The target is a response regulatory domain-containing protein from unclassified Candidatus Aminicenantes, and the sequence used may be a single domain of it. The binder is a 124-residue nanobody, numbered sequentially along its chain rather than by an antibody scheme.

Target sequence: MKFKILIVEDESIVALDIASLVKEMGYEVCGLVYSGEEALKVAERTSPDIVLLDIGLPGEVDGLTVAEQLKEKHQVAIVFLTGYTDETIETRLRSLQPLGILTKPVDDIAMKEILTKYNQAKK

Starting nanobody: EVQLVESGGGLVRAGGSLRLSCAASLRSDLLDLVTIGWFRQDPGKEREFVAAIRWSDGSTSYPDSVKGRFTISKDNARNAVYLQMNNLKPEDTAVYYCAVLANDGWDPERYGYWGQGTQVTVSS

In silico complex, binder last:
Amino acid sequence: MKFKILIVEDESIVALDIASLVKEMGYEVCGLVYSGEEALKVAERTSPDIVLLDIGLPGEVDGLTVAEQLKEKHQVAIVFLTGYTDETIETRLRSLQPLGILTKPVDDIAMKEILTKYNQAKK
Amino acid sequence: EVQLVESGGGLVRAGGSLRLSCAASLRSDLLDLVTIGWFRQDPGKEREFVAAIRWSDGSTSYPDSVKGRFTISKDNARNAVYLQMNNLKPEDTAVYYCAVLANDGWDPERYGYWGQGTQVTVSS
Repeated sequence: MKFKILIVEDESIVALDIASLVKEMGYEVCGLVYSGEEALKVAERTSPDIVLLDIGLPGEVDGLTVAEQLKEKHQVAIVFLTGYTDETIETRLRSLQPLGILTKPVDDIAMKEILTKYNQAKK
Repeated sequence: EVQLVESGGGLVRAGGSLRLSCAASLRSDLLDLVTIGWFRQDPGKEREFVAAIRWSDGSTSYPDSVKGRFTISKDNARNAVYLQMNNLKPEDTAVYYCAVLANDGWDPERYGYWGQGTQVTVSS
């Protein structure tokens, strides 16, 4: 069985580019969603192994709150996607013990390194 | 990069039929992750949902205003979506847009790829 990735990103171009990359790496993409509310719903239906989560999502629920809820309810590894990183933001993200933090635009090599780490931890 | 090209619009008398096409330049394996749909818009108004099809399982959705008259379908070989419009009425006159949304649902306020639109005019 392939590991399942849920992608949470409100820009369809970015989401589809990421989906293409991880599918080439051998992962199943179990959903592409554009909001935190949809991410929580889809995670209950699909039980993803990994969530790639944009912290700058629009809507009523911010990305950090979504990450907290996902980790409380599911056995998921989270990779944060961010358009901007400073020391304050990075400290908050690392407190959730993510699999990794990537800046946008997402670097293919950086994504592969993070996901390879996940694969090795599960063997 | 995704491009959407609509075609098939034109002028038709009330009661007539038109078939719209939307060609999507998206990899076949990424199409299983999207919903493709049609919206329409009168000048000065918000876009109105018309029809959607989820590529992965072919499930469709329509509002009551077009249900029974419009049919959305897909062609896996051509990566295309069609909107068959029957029993057209003057109130169906609008610019019709094809759109791709990278998730399971349609929300006209969300980001997605949109085509340039094709004009449908229904004369009484």

The site centres on a target helix bearing Ser12, Ile13, Leu16, Ala19, Ser20, Lys23 and Glu24, flanked by Asp10, Val29, Leu32 and Tyr34. In the starting design, the nanobody's CDR1 lies against the later turns of this helix and against Val29 and Leu32. CDR3 covers the early turns and Tyr34, and reaches out to Arg45. All structures and outcomes below are computed from models of the interface, and none has been measured.

## Variant 1: D29S, R110W, Y113F

Combining D29S in CDR1 with R110W and Y113F in CDR3 is predicted to be damaging. In the starting design, these binder residues rest against the target's Lys23, Tyr34, and Ile13 with Leu16, respectively. The variant cannot be placed reliably on the target, so it is unclear whether the lost charges, the added bulk or the missing hydroxyl is responsible.

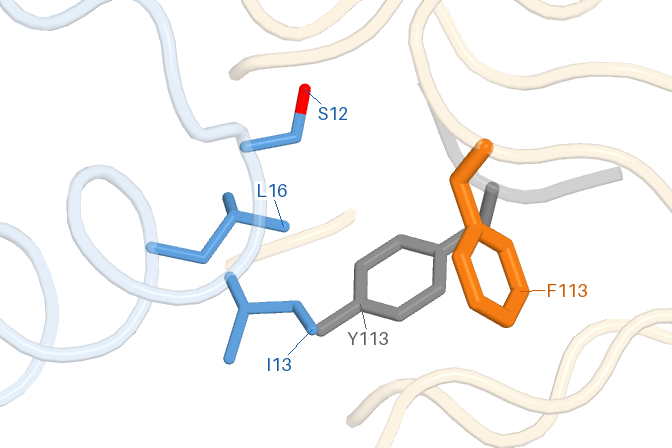
Y113F near target Ser12, Ile13 and Leu16, with the variant laid onto the earlier design's pose; in close-ups the old side chain is gray, the new one orange and target residues blue. Here and below, any dashes link polar atoms that lie close in one sampled model; some don't hold up in repeat predictions, and the text doesn't count them.

## Variant 2: L26M, D104Q

L26M with D104Q leaves the modelled interaction essentially unchanged. Position 26 in CDR1 makes no lasting contact with either side chain. In CDR3, neutral glutamine gives up the salt bridge from Asp104 to target Arg45, while binder Asn103 gains contact with target Leu32. The bridge appears dispensable, or its loss is offset. The starting design remains the current lead.

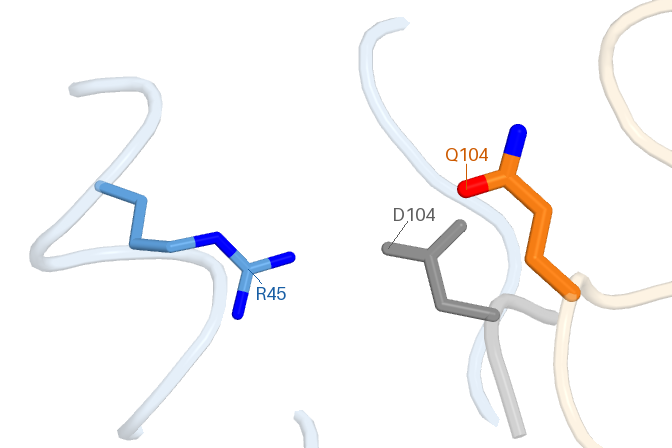
D104Q beside target Arg45.

## Variant 3: L33I

L33I yields a poorer predicted binder. Leu33 in CDR1 sits on a hydrophobic patch formed by target Val29 and Leu32, whereas the isoleucine variant has no dependable binding geometry. The two side chains are isomers, which suggests that shape matters here as well as hydrophobicity.

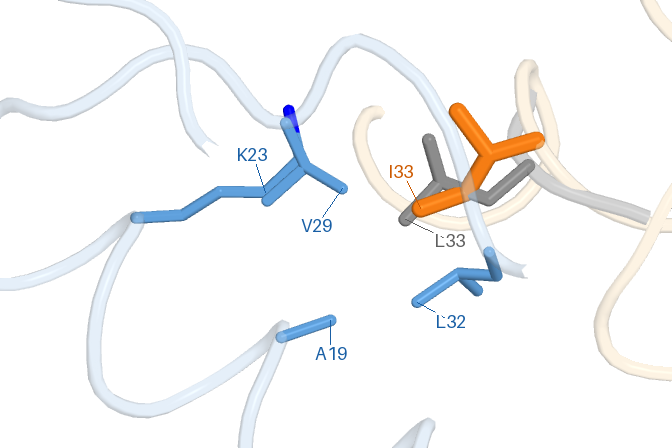
L33I with target Ala19, Lys23, Val29 and Leu32.

## Variant 4: L101A

L101A comes out ahead in the prediction and becomes the current lead. Leu101 in CDR3 had no persistent target contact, and alanine only grazes target Ser12. So faint a contact hardly explains the gain; removing bulk may let the loop settle more closely on the target.

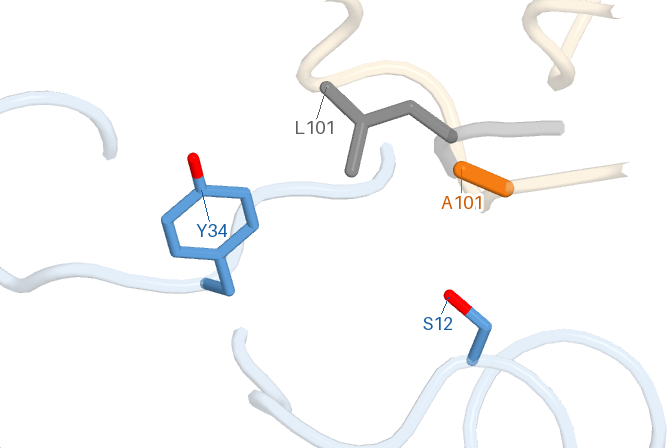
L101A near target Ser12 and Tyr34.

## Variant 5: L33Y

With L33Y, the modelled interaction gets weaker. Tyrosine keeps leucine's contacts with target Val29 and Leu32 and adds a hydrogen bond to the Val29 backbone, but binder Ala102 loses its contact with Leu32. The ring may fit the patch less well and disturb neighbouring CDR3, at a cost the new bond does not repay.

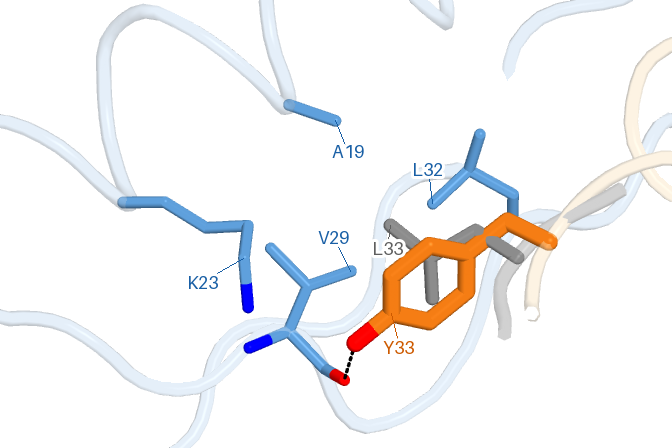
L33Y with target Ala19, Lys23, Val29 and Leu32.

## Variant 6: R27K, N103G, G112A

The combination of R27K, N103G and G112A is favored by the calculation, and all three mutations are carried forward. In CDR1, Lys27 preserves the salt bridge to target Glu24 but drops arginine's hydrogen bond to Ser20. In CDR3, Gly103 skims target Leu32 much as asparagine did. Gly112 only brushed target Ser12 and Ile13, whereas the methyl group of Ala112 sits against Ile13. Binder Arg110 also gains contact with target Asp10, including a hydrogen bond to its backbone. Closer CDR3 packing is a plausible cause, though no mutation can be credited alone.

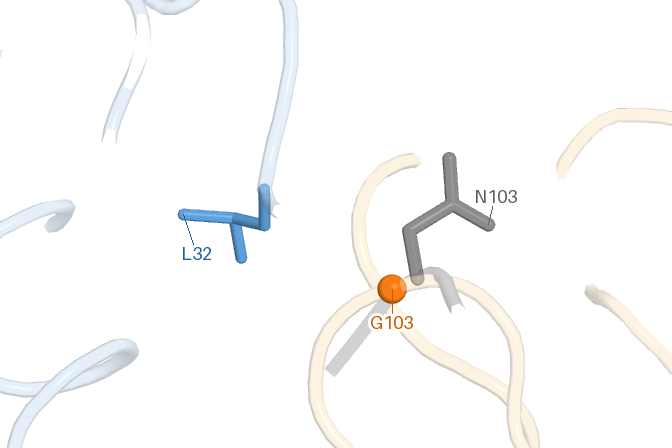
N103G beside target Leu32.

## Variant 7: L30R

L30R is strongly disfavored by the calculation. Leu30 in CDR1 lies along the target helix at Ala19, Ser20 and Lys23, and with arginine no trustworthy complex emerges. A long, charged side chain probably suits this snug position poorly, especially beside the positive Lys23.

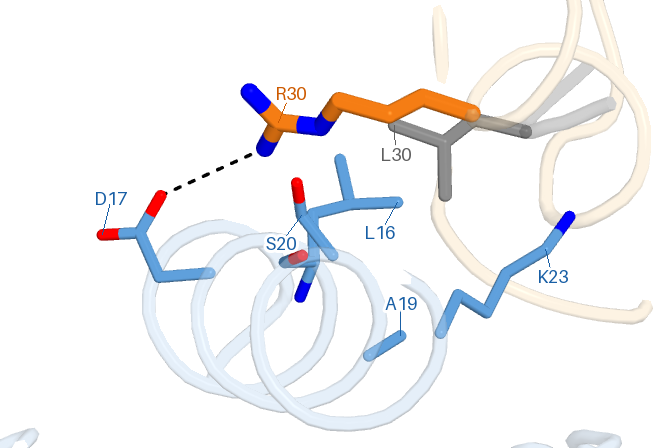
L30R with target Leu16, Asp17, Ala19, Ser20 and Lys23.

## Variant 8: L30N, L33F

Together, L30N and L33F make a much poorer predicted binder. Both CDR1 leucines are replaced, the one on the target helix by a polar amide and the one on target Val29 and Leu32 by a rigid ring. The binding arrangement becomes uncertain, and either mutation could be responsible.

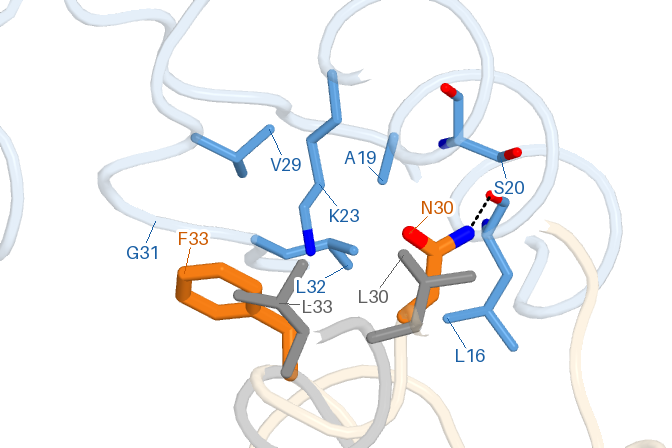
L30N and L33F among target Leu16, Ala19, Ser20, Lys23, Val29 and Leu32.

## Variant 9: L31F, Y113W

Pairing L31F with Y113W is predicted to be advantageous, and the variant becomes the current lead. Position 31 in CDR1 has no stable target contact before or after. Tyr113 touched only target Ile13 in the preceding lead, while the broader tryptophan spans Ser12, Ile13 and Leu16. Binder Lys27 gains a hydrogen bond to Ser20 and Leu30 reaches Leu16, although Arg110 loses its packing against Asp10. Fuller cover of the hydrophobic helix face is a likely explanation, but Phe31 could contribute by shaping CDR1.

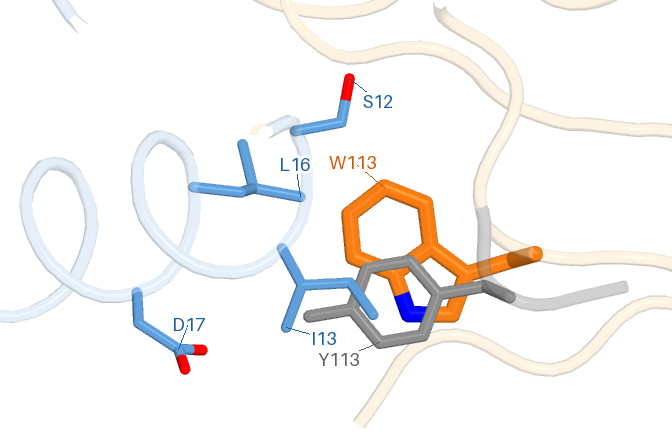
Y113W with target Ser12, Ile13, Leu16 and Asp17.

## Variant 10: L33I, A101Q, D107E

The variant carrying L33I, A101Q and D107E comes out far behind in the prediction. Ile33 leaves target Val29 and Leu32 for Leu16, which binder Val34 no longer touches. Gln101 exchanges a light contact with target Ser12 for a hydrogen bond to Tyr34, and Glu107 loses aspartate's faint contact with that tyrosine. At target Lys23, binder Asp29 trades packing for a backbone hydrogen bond and binder Asp32 forms a salt bridge. CDR1 seems to have shifted, and the new polar contacts do not compensate.

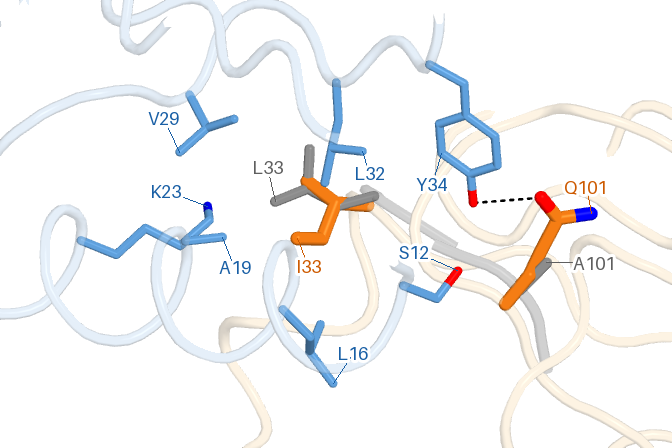
L33I and A101Q with target Ser12, Leu16, Val29, Leu32 and Tyr34.

## Variant 11: D104G

D104G is predicted to be tolerated, with no clear gain, and is not retained. In the current lead, binder Asp104 lies near the similarly charged target Glu38. Glycine removes that pairing and lightly contacts target Leu32. The repulsion may be minor, or its relief may be cancelled by added loop flexibility.

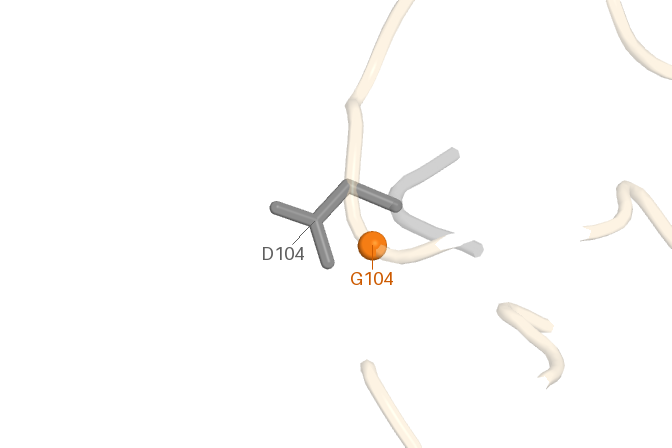
D104G, with no target residue close enough to be drawn.

## Variant 12: S28T, D104G

S28T together with D104G comes out level with the current lead in the prediction. Neither serine nor threonine at CDR1 position 28 engages the target steadily. Gly104 again removes the charge near target Glu38 and grazes Leu32, while binder Leu33 loses contact with Leu32 at no evident net cost. Neither mutation is kept.

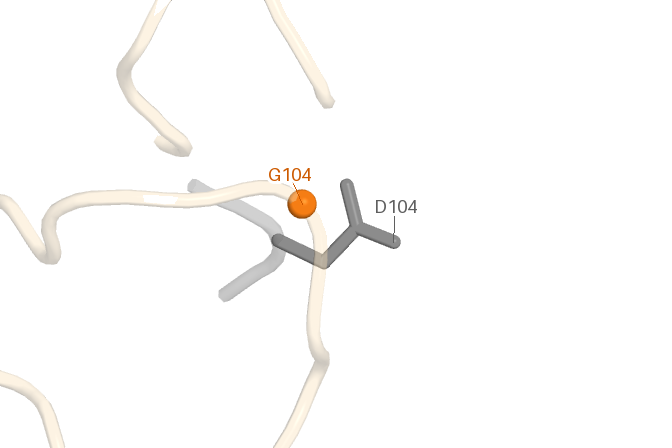
D104G, without target residues because none lies near enough.

## Variant 13: A102P, W113Y

With A102P and W113Y, the modelled interaction gets much weaker. Ala102 in CDR3 rests against target Ser12 and hydrogen-bonds to it through its backbone. Proline spreads onto Leu16, Leu32 and Tyr34, and the backbone bond moves to Tyr34. Tyr113 keeps Ile13 and Leu16 but no longer covers Ser12, while binder Leu30 and Leu33 lose Leu16 and Leu32, respectively. Tyrosine was present in earlier leads, so crowding by proline is suspected, though not isolated.

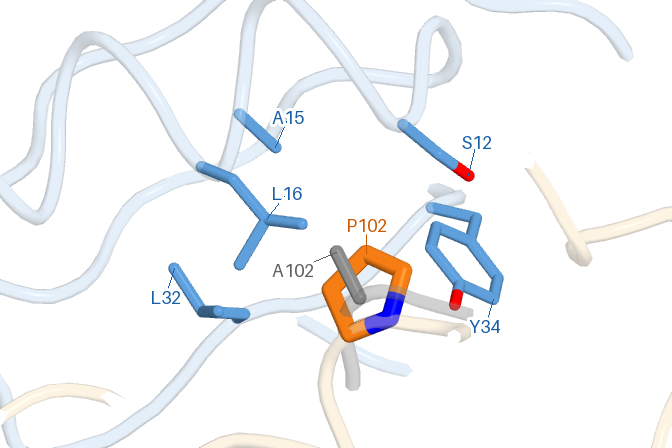
A102P with target Ser12, Ala15, Leu16, Leu32 and Tyr34.

## Variant 14: L30T

L30T is disfavored by the calculation. Threonine retains leucine's contacts with target Leu16 and Ser20 but falls short of Lys23. Binder Asp29 gains a backbone hydrogen bond to Lys23, while Lys27 loses its salt bridge to Glu24. Leucine's nonpolar reach may help hold this stretch of CDR1 in register with the helix.

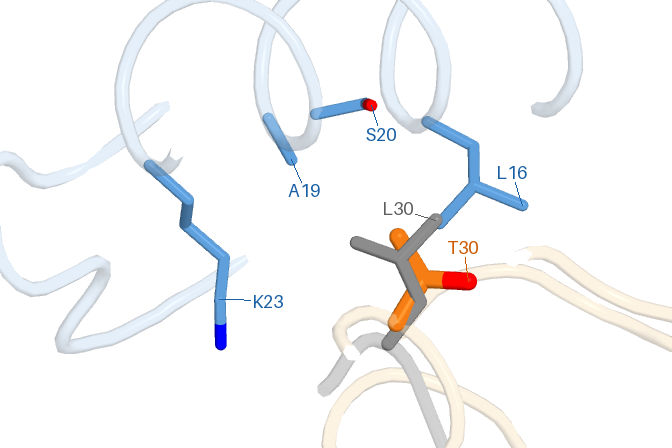
L30T with target Leu16, Ala19, Ser20 and Lys23.

## Variant 15: L33G

L33G is predicted to be severely damaging. Glycine removes the side chain that covered target Val29 and Leu32, and the model cannot settle on a bound position. Since isoleucine and tyrosine also fell behind, the patch appears to need a hydrophobic group of leucine's size and shape.

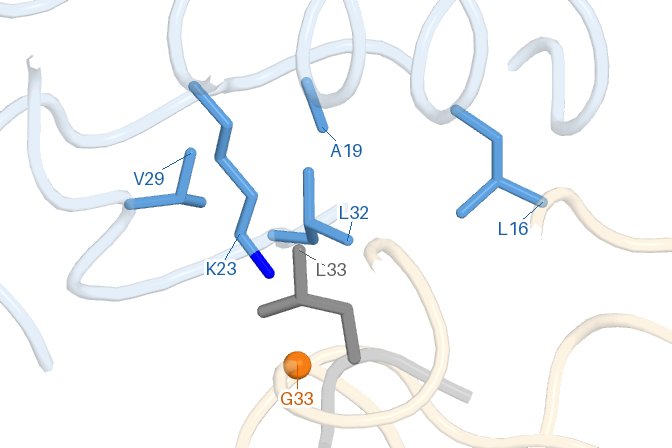
L33G with target Leu16, Ala19, Lys23, Val29 and Leu32.

## Variant 16: A102V, G103A, R110Y

A102V, G103A and R110Y, all in CDR3, give a far poorer predicted binder. Like proline, Val102 extends to target Leu16, Leu32 and Tyr34 and loses the backbone hydrogen bond to Ser12. Ala103 leans on Tyr34, where glycine had skimmed Leu32. Tyr110 keeps arginine's contacts with Ser12 and Tyr34 and adds a backbone bond to the latter, but loses the bond to Asp10. Binder Asp29, Val34 and Ala112 come away from Lys23, Leu16 and Ile13, respectively, suggesting that the enlarged loop pries the nanobody from the helix.

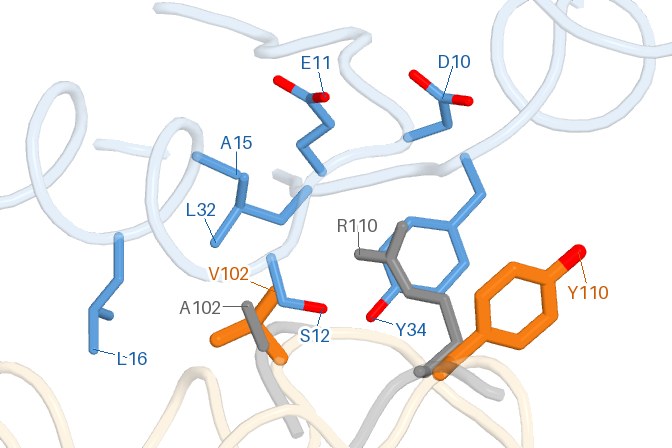
A102V and R110Y with target Asp10, Ser12, Leu16, Leu32 and Tyr34.

## Variant 17: D104G, E109K

The calculation is largely indifferent to D104G combined with E109K, and the current lead stands. Gly104 replaces the like-charge pairing at target Glu38 with slight contacts to Leu32 and Tyr34, and binder Asp29 loses touch with Lys23. Position 109 in CDR3 has no regular target partner with either charge, which may be why reversing it matters little.

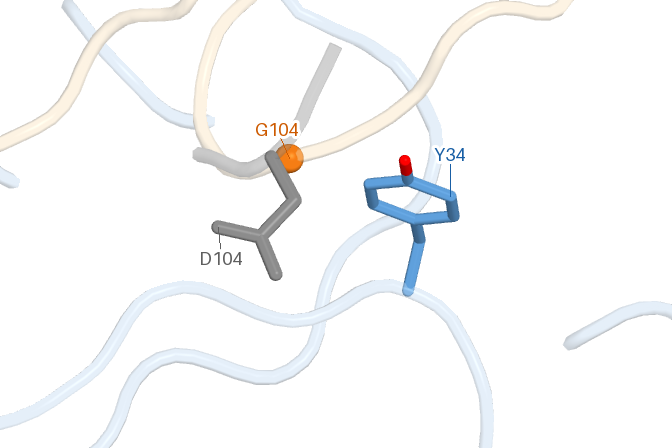
D104G near target Tyr34.

## Variant 18: K27E, A101T

K27E with A101T falls far behind in the prediction. Glu27 still hydrogen-bonds to target Ser20, but its negative charge cannot sustain the salt bridge to Glu24. Thr101 forms hydrogen bonds to target Ser12 and Tyr34 where alanine only grazed Ser12, yet binder Ala102 loses its backbone bond to that serine. Both charge reversal and crowding in CDR3 may contribute.

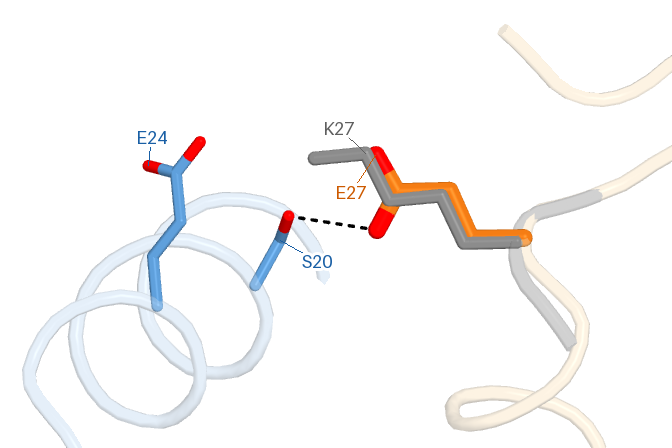
K27E with target Ser20 and Glu24.

## The final design and the target's preferences

The best design overall is variant 9, which carries R27K, L31F, L101A, N103G, G112A and Y113W. It is a much better predicted binder than the starting nanobody, and its interface is modelled with confidence.

Final nanobody: EVQLVESGGGLVRAGGSLRLSCAASLKSDLFDLVTIGWFRQDPGKEREFVAAIRWSDGSTSYPDSVKGRFTISKDNARNAVYLQMNNLKPEDTAVYYCAVAAGDGWDPERYAWWGQGTQVTVSS

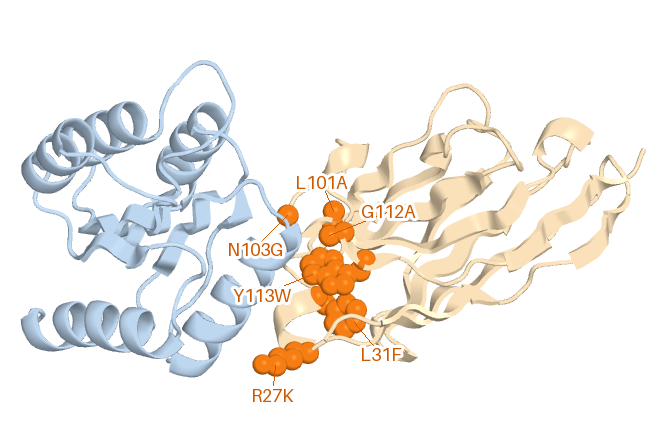
The whole final complex, with the target pale blue, the binder pale orange and side chains that differ from the start as orange spheres.

In CDR1, the predictions favor leucine at position 30, against target Leu16, Ser20 and Lys23, and at position 33, on Val29 and Leu32. Every variant replacing either one fell behind. Binder Val34 adds cover on Leu16, and a positive side chain at position 27 complements Glu24.

In CDR3, the favored design has small residues at positions 101 to 103, with the Ala102 backbone bonded to target Ser12. Arg110 links Asp10, Ser12 and Tyr34, while Ala112 and a large aromatic at 113 cover the surface around Ile13. Apart from Ala101, these CDR3 preferences rest on combined mutations and are less certain. Positions 26, 28, 104 and 109 accepted the substitutions tried.

The predictions argue against polar, aromatic or differently shaped replacements for the two leucines, an acid facing Glu24, and extra bulk near Ser12 at positions 101 and 102. Added hydrogen bonds brought no predicted benefit when the existing fit was disturbed to make them.